Q: What is the starting design, and how does it sit?

A: It is a nanobody against a protein-disulfide reductase from Adineta steineri.

Target: MAGVAKLFDGHILNKSDEKIDLDDEEYEETIIGLYFTASWCGPCQEFTPKLAKFYEQYSEEKNFEIIYIGSDDDEESFDEYYEKMPWLRLDFQQRKKVEELKKKFDIDGSPTLL

Starting nanobody: EVQLQASGGGLVQAGGSLRLSCAASGRGLLLLPMAWFRQAPGKEREFVTAINLIDGSTSYTDSVKGRFTISRDNAKNTVYLEMNSLKPEDTAVYYCATSTTLTPGRIGYEESYKYWGQGTQVTVSS

A model of the two together, with the target as the first chain:
Amino acid sequence: MAGVAKLFDGHILNKSDEKIDLDDEEYEETIIGLYFTASWCGPCQEFTPKLAKFYEQYSEEKNFEIIYIGSDDDEESFDEYYEKMPWLRLDFQQRKKVEELKKKFDIDGSPTLL
Amino acid sequence: EVQLQASGGGLVQAGGSLRLSCAASGRGLLLLPMAWFRQAPGKEREFVTAINLIDGSTSYTDSVKGRFTISRDNAKNTVYLEMNSLKPEDTAVYYCATSTTLTPGRIGYEESYKYWGQGTQVTVSS
């Protein structure tokens, strides 16, 4: 898990808007999935509830966590879409970080789960 | 490192059936798409079928549709390929493939798969 926390510079939030430290011992053996998506993406709207069901069923058994990395242009759309997700998110304000991550992982389509 | 073990191949008469298995192992294993590709002698490797391990949706190349069925056991990180009504044209080395990355619309593309098994030979005699 070393290095995953540095990708986000401490800007990961949970559903309660609390900052999450991915270097925490709790996450030491956790698989971190990066979910690149957006509210305006039709295929994403269909996939997200299925991913949520999979997460609820297997996240503890397979010891993984998901981080929502959203490409919405406005915070209202970003927040409304996140209401459908049970996992963590990259802070909406990190717009440059989203583009950096897309470039780093060669993301050319949505939805994408890493 | 993810390791894939494909098995279940063999020799069968035309019209017969085979079941292939692909078992995945490795540390920190969360595999998202799994697929079967095949390569006949002197030909390019081609897509056969894939399954999205998140939602169970499947995709098949036209030549096997209705004859082959892909299924999964997420608890065992294993997928199966039931091959029915086999034809001599199905003769090939069958490779399973997977990735820790999922883009659902690209599940049928070879470049979507990072980890590949050694393959298992399927021979269909006329």
């Amino acid at each position: 898990m070393a290095g995953v926390a540095k990708l986000f510079d401490g800007h990961i939030l949970n559903k309660s808007d609390e900052k999450i430290d991915l270097d925490d011992e709790e996450y030491e053996e956790t698989i971190i999935g990066l979910y690149f998506t957006a509210s305006w993406c039709g295929p994403c709207q269909e996939f997200t509830p299925k991913l949520a069901k999979f997460y609820e069923q297997y996240s503890e058994e397979k010891n993984f966590e998901i981080i929502y990395i959203g490409s919405d242009d406005d915070e209202e759309s970003f927040d409304e879409y996140y209401e459908k997700m049970p996992w963590l998110r990259l802070d909406f304000q990190q717009r440059k970080k989203v583009e950096e991550l897309k470039k780093k992982f060669d993301i050319d389509g949505s939805p994408t789960l890493l | 490192e993810v390791q894939l073990q494909a098995s279940g191949g063999g020799l069968v008469q035309a019209g017969g059936s085979l079941r292939l298995s692909c078992a995945a192992s490795g540390r920190g294993l969360l595999l998202l798409p799994m697929a079967w590709f095949r390569q006949a002698p002197g030909k390019e490797r081609e897509f056969v079928t894939a399954i999205n391990l998140i939602d169970g949706s499947t995709s098949y190349t036209d030549s096997v549709k209705g004859r082959f069925t892909i299924s999964r056991d997420n608890a065992k990180n294993t997928v199966y390929l039931e091959m029915n009504s086999l034809k001599p044209e199905d003769t090939a080395v069958y490779y399973c493939a997977t990735s820790t990355t999922l883009t659902p619309g690209r599940i049928g593309y070879e470049e979507s798969y990072k980890y590949w098994g050694q393959g298992t030979q399927v021979t269909v005699s006329s």

All structures and binding effects here are computed, not measured, and numbering is sequential along each chain. Binder L30 and I54 cover a hydrophobic patch including target F47, L51, F54 and F64. In CDR3, L102 pairs backbones with target L113, while binder R27 and D55 form salt bridges to target E29 and K50.

Q: What is predicted for binding with G28D+I54D+P104V?

A: Decline. No reliable pose emerges. Binder I54 lay against target F47, L51 and F54, where burying a charge is probably costly, though the other mutations may contribute. The starting design remains the template.

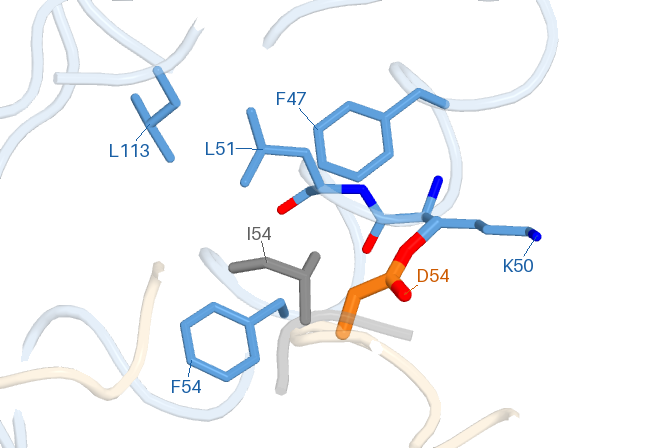
I54D near target F47, L51 and F54, with old side chains gray, new ones orange and target residues blue. Here and below, any dashes link polar atoms that lie close in one sampled model; the text goes by what most predictions agree on, which may be fewer bonds.

Q: Does R27P+G28Q+L29S+P104L tighten or loosen predicted binding?

A: Seemingly neither. Binder position 27 loses its salt bridge to target E29, but Q28 hydrogen-bonds to that residue's backbone, and L104 adds a backbone bond to target P111. Gains and losses may cancel. The template stays.

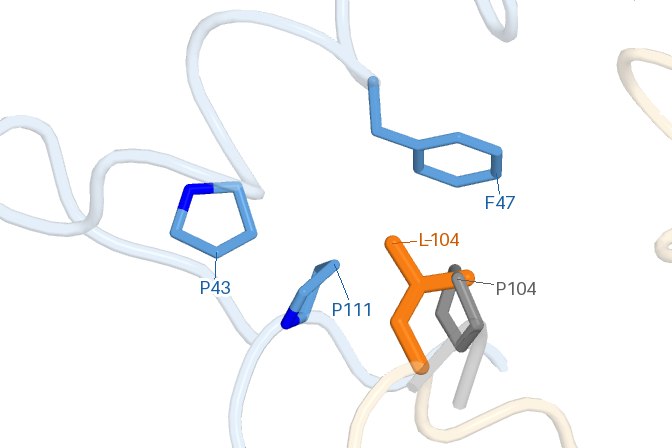
P104L beside target P43, F47 and P111.

Q: Is L29A+L30I+L32Y expected to be favourable?

A: Yes, strongly. In CDR1, I30 trades target I31 for K62 while keeping F54 and F64. The larger Y32 extends from target L113 to L114 and hydrogen-bonds to the latter's backbone. Better filling of this surface plausibly outweighs the lost D55 salt bridge to target K50, though no mutation is isolated. This becomes the template.

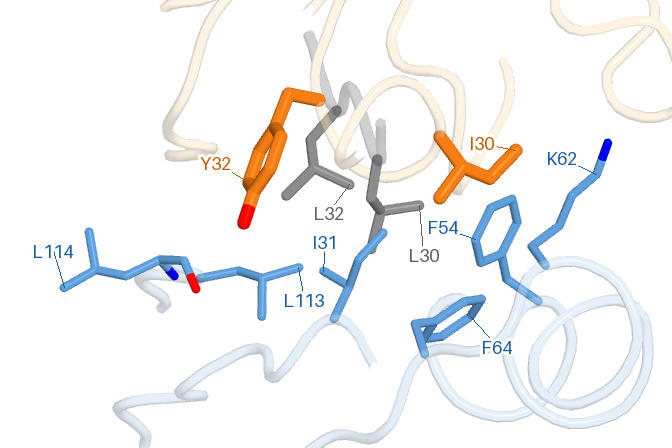
L30I and L32Y with target F54, F64, L113 and L114.

Q: How would you sum up the prediction for L102I+G108R+K114A?

A: Steep decline. Binder I102 keeps target F47 and the backbone bond to L113, adding packing there, while binder positions 108 and 114 make no lasting contact. The contacts do not explain the drop, and the template stays.

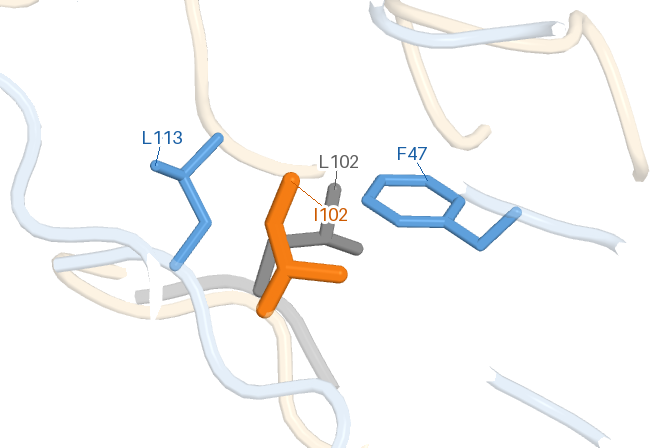
L102I beside target F47 and L113.

Q: With L31P+Y32L+G56D, is modelled binding tighter or looser?

A: Looser, by the look of it. Back as leucine, binder position 32 loses target L114, while P31 gives up target F64 and I30 leaves target F54. This thinner CDR1 coverage may be the cause. The template is unchanged.

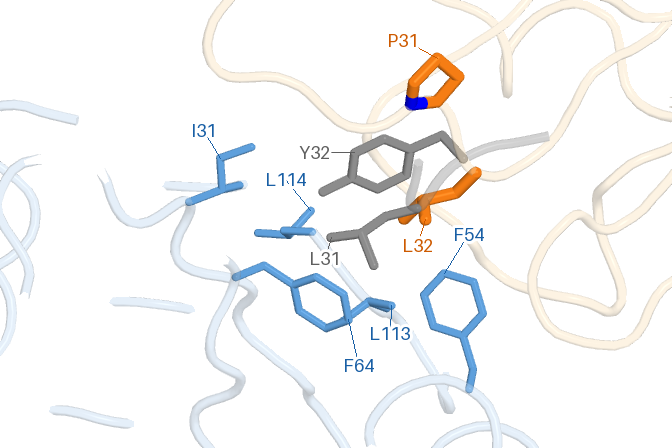
Y32L and L31P near target F54, F64, L113 and L114.

Q: Do the predictions favour L53I+D55S+T101I?

A: No, far from it, and the pose becomes uncertain. Binder D55 lay against target K50, and T101 against target L114. Removing an acid beside lysine could matter, but the mutations cannot be separated. None is kept.

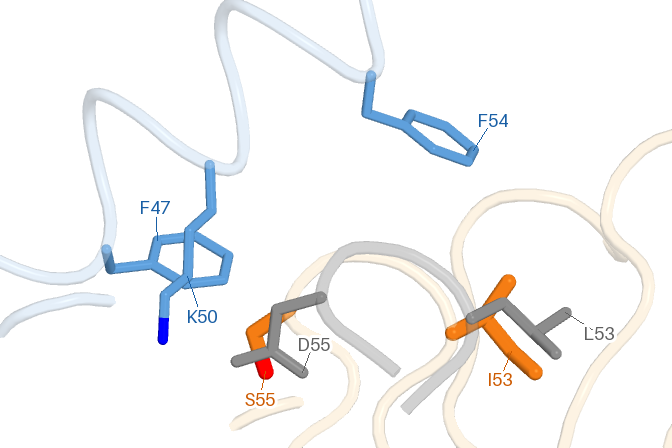
D55S and L53I near target F47, K50 and F54.

Q: What is the computed consequence of N52F+I54F+T101S+P104T, briefly?

A: Marked decline, with no dependable pose. Binder I54 already fitted against target F47, L51 and F54, so new rings at 52 and 54 may crowd CDR2. The template stands.

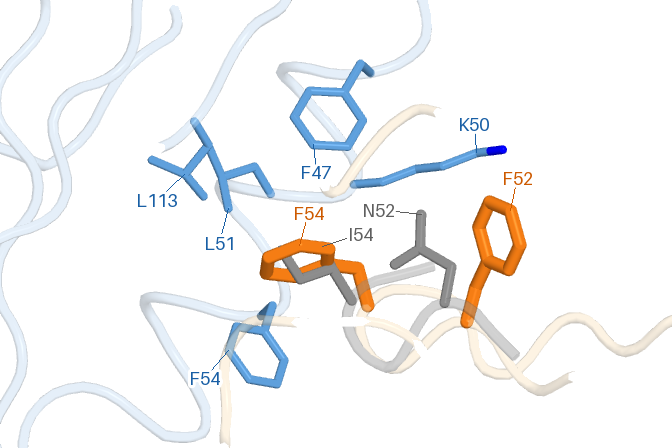
I54F and N52F near target F47, L51 and F54.

Q: Should R27N+D55E+P104Y tighten or loosen binding?

A: It is predicted to loosen greatly, leaving the placement unresolved. Asparagine cannot reproduce binder R27's salt bridge to target E29, and tyrosine may be too bulky where P104 met target F47 and P111. The template stays.

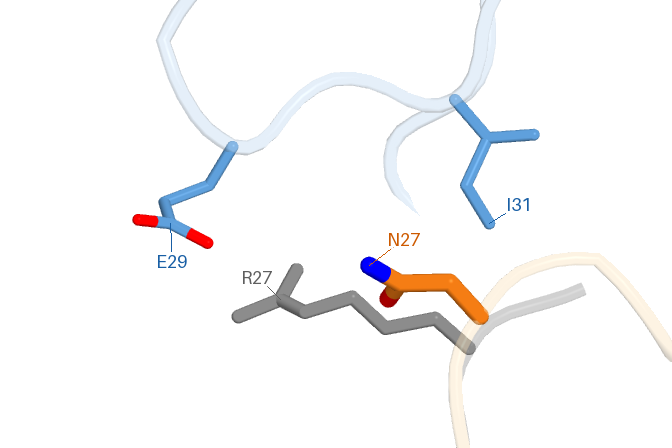
R27N near target E29 and I31.

Q: Is P33V+G56E+L102I+K114A a favourable change in the model?

A: Yes, favourable. Binder I102 again adds packing against target L113, and I30 reaches target I31, although Y32 loses target L114. The other mutated positions have no stable contacts. L102I and K114A also appeared in a much poorer variant, so context seems to matter. This is the new template.

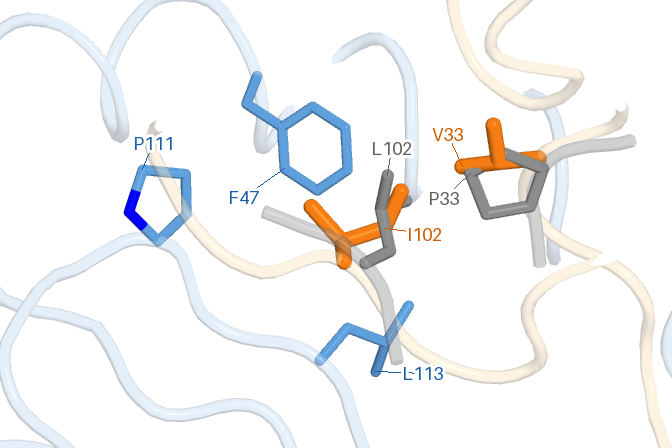
L102I and P33V with target F47, P111 and L113.

Q: Give the predicted effect of L31P+G108R+E111S.

A: Improvement. None of these binder positions holds a contact before or after, so the interface offers no explanation. Loop shape or the more positive charge might contribute. All are carried into the template.

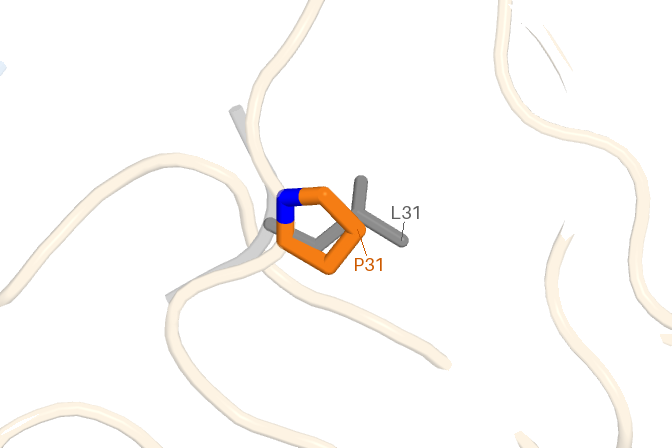
L31P, with no target residue close enough to draw.

Q: Is binding expected to tighten or loosen with G28T+I30K+L53N+I102L?

A: To loosen sharply, and no trustworthy pose remains. Binder I30 nestled among target I31, F54, K62 and F64, a largely hydrophobic and partly positive setting that probably suits lysine poorly. The other mutations may share responsibility. The template holds.

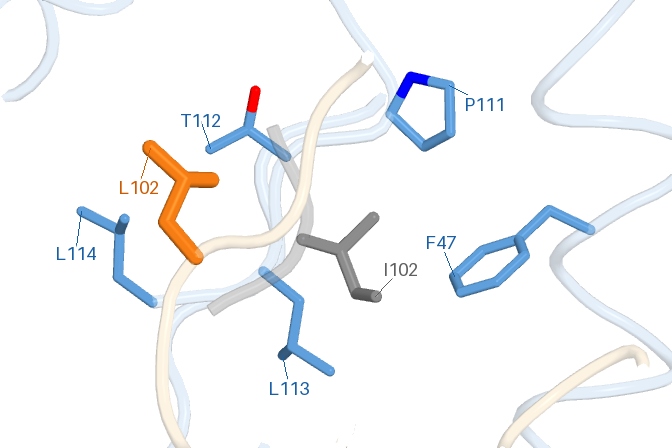
I102L laid onto the template's pose, near target F47 and L113.

Q: Does G28Y+T100L+T101M come out as favourable?

A: No, it is predicted to be very unfavourable. Binder Y28 gains a hydrogen bond to target E29, L100 still only grazes target L113 and L114, and M101 keeps target L114. These contacts leave the loss unexplained. Nothing is carried forward.

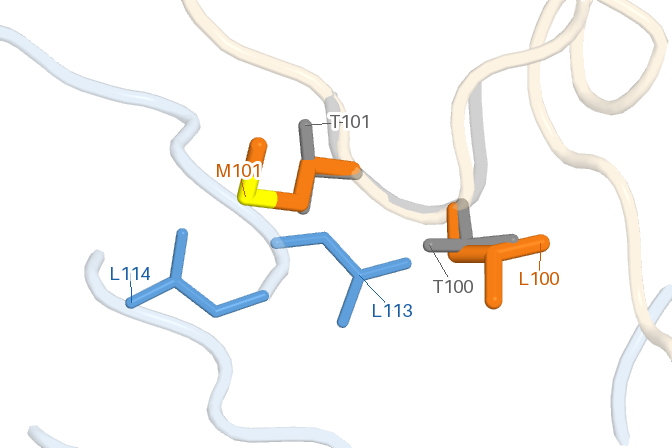
T101M and T100L beside target L113 and L114.

Q: In short, what is predicted for L53W+D55F+P104L?

A: Severe decline, without a credible pose. Binder D55 sat against target F47 and K50, and P104 along the target's G109–P111 loop. P104L appeared in a neutral variant earlier, which tentatively points to the bulky CDR2 aromatics. The template stays.

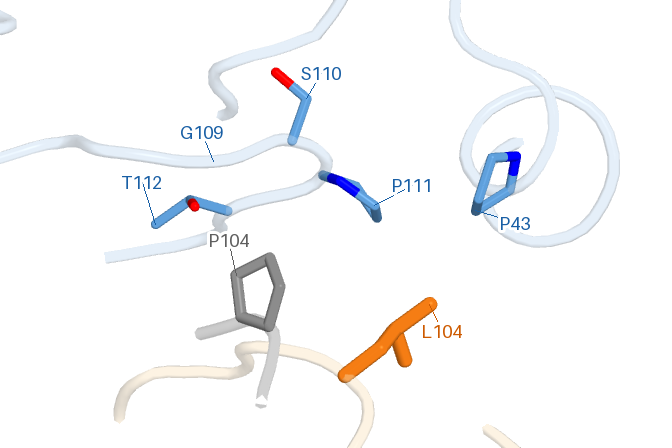
P104L near target G109, S110 and P111.

Q: Does G28N+Y32F+D55H make computed binding tighter or looser?

A: Much looser, apparently, with the pose in doubt. Phenylalanine removes the hydroxyl from binder Y32, which touched target F54 and L113, and histidine removes the negative charge beside target K50. Either could matter. The template is retained.

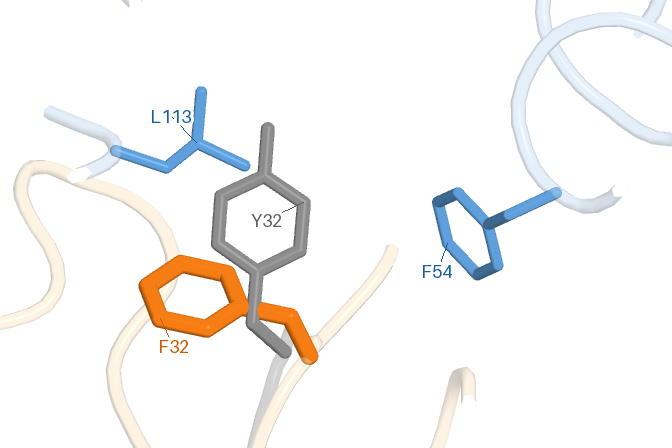
Y32F laid onto the template's pose, near target F54 and L113.

Q: Would A29W+T101Y+R106K be favourable?

A: No, strongly unfavourable in the prediction. Binder W29 still only brushes target I31, Y101 keeps target L114, and K106 preserves the salt bridge to target D108. The added bulk finds no new partners, but the contacts do not account for the fall. The template stays.

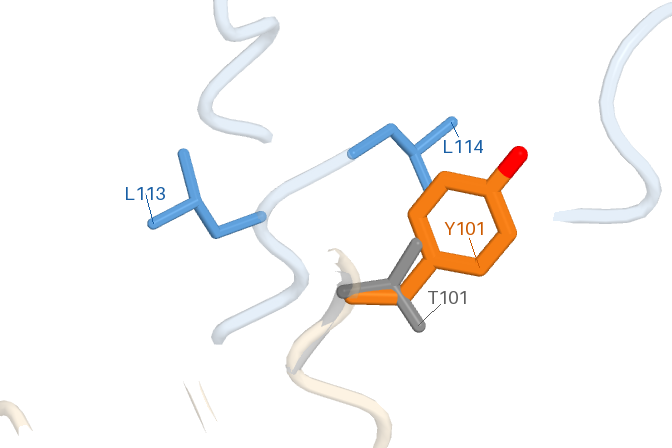
T101Y beside target L113 and L114.

Q: What is the modelled consequence of I30L+Y32V+T101I?

A: A large decline. Binder L30 loses target F54, V32 loses both F54 and L113, and I101 leaves target L114. Valine is probably too short to replace tyrosine's reach, although all three positions shed contacts. The template is unchanged.

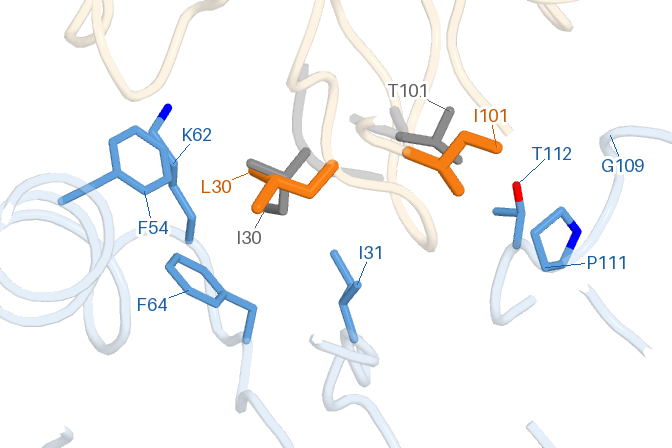
I30L and T101I with target I31, F54, K62 and F64.

Q: Which design is best overall?

A: The template carrying L29A+L30I+L31P+L32Y+P33V+G56E+L102I+G108R+E111S+K114A. Its predicted binding is far better than the starting design's, and its interface is modelled with confidence.

Final nanobody: EVQLQASGGGLVQAGGSLRLSCAASGRGAIPYVMAWFRQAPGKEREFVTAINLIDESTSYTDSVKGRFTISRDNAKNTVYLEMNSLKPEDTAVYYCATSTTITPGRIRYESSYAYWGQGTQVTVSS

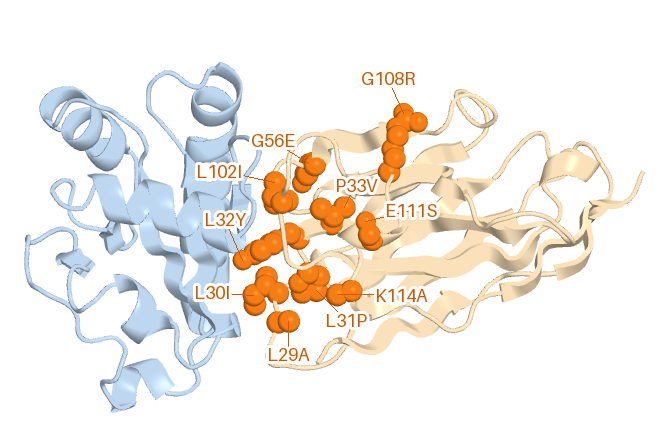
The final complex, with the target pale blue, the binder pale orange and side chains differing from the start as orange spheres.

Q: What does this target want from a binder?

A: The predictions favour well-fitted hydrophobic side chains: binder I30 among target I31, F54, K62 and F64, Y32 spanning target F54 and L113, and I54 against target F47, L51 and F54. In CDR3, they favour aliphatic I102 on target F47, pairing backbones with target L113, with compact T101 by target L114 and P104 along the G109–P111 loop. The best design also places binder D55 beside target K50 and R106 against target D108.

They argue against charges at binder positions 30 and 54, smaller residues at 32, bulky aromatics in CDR2, and replacing D55 or T101. Because the mutations always come in groups, these preferences are inferences about individual positions.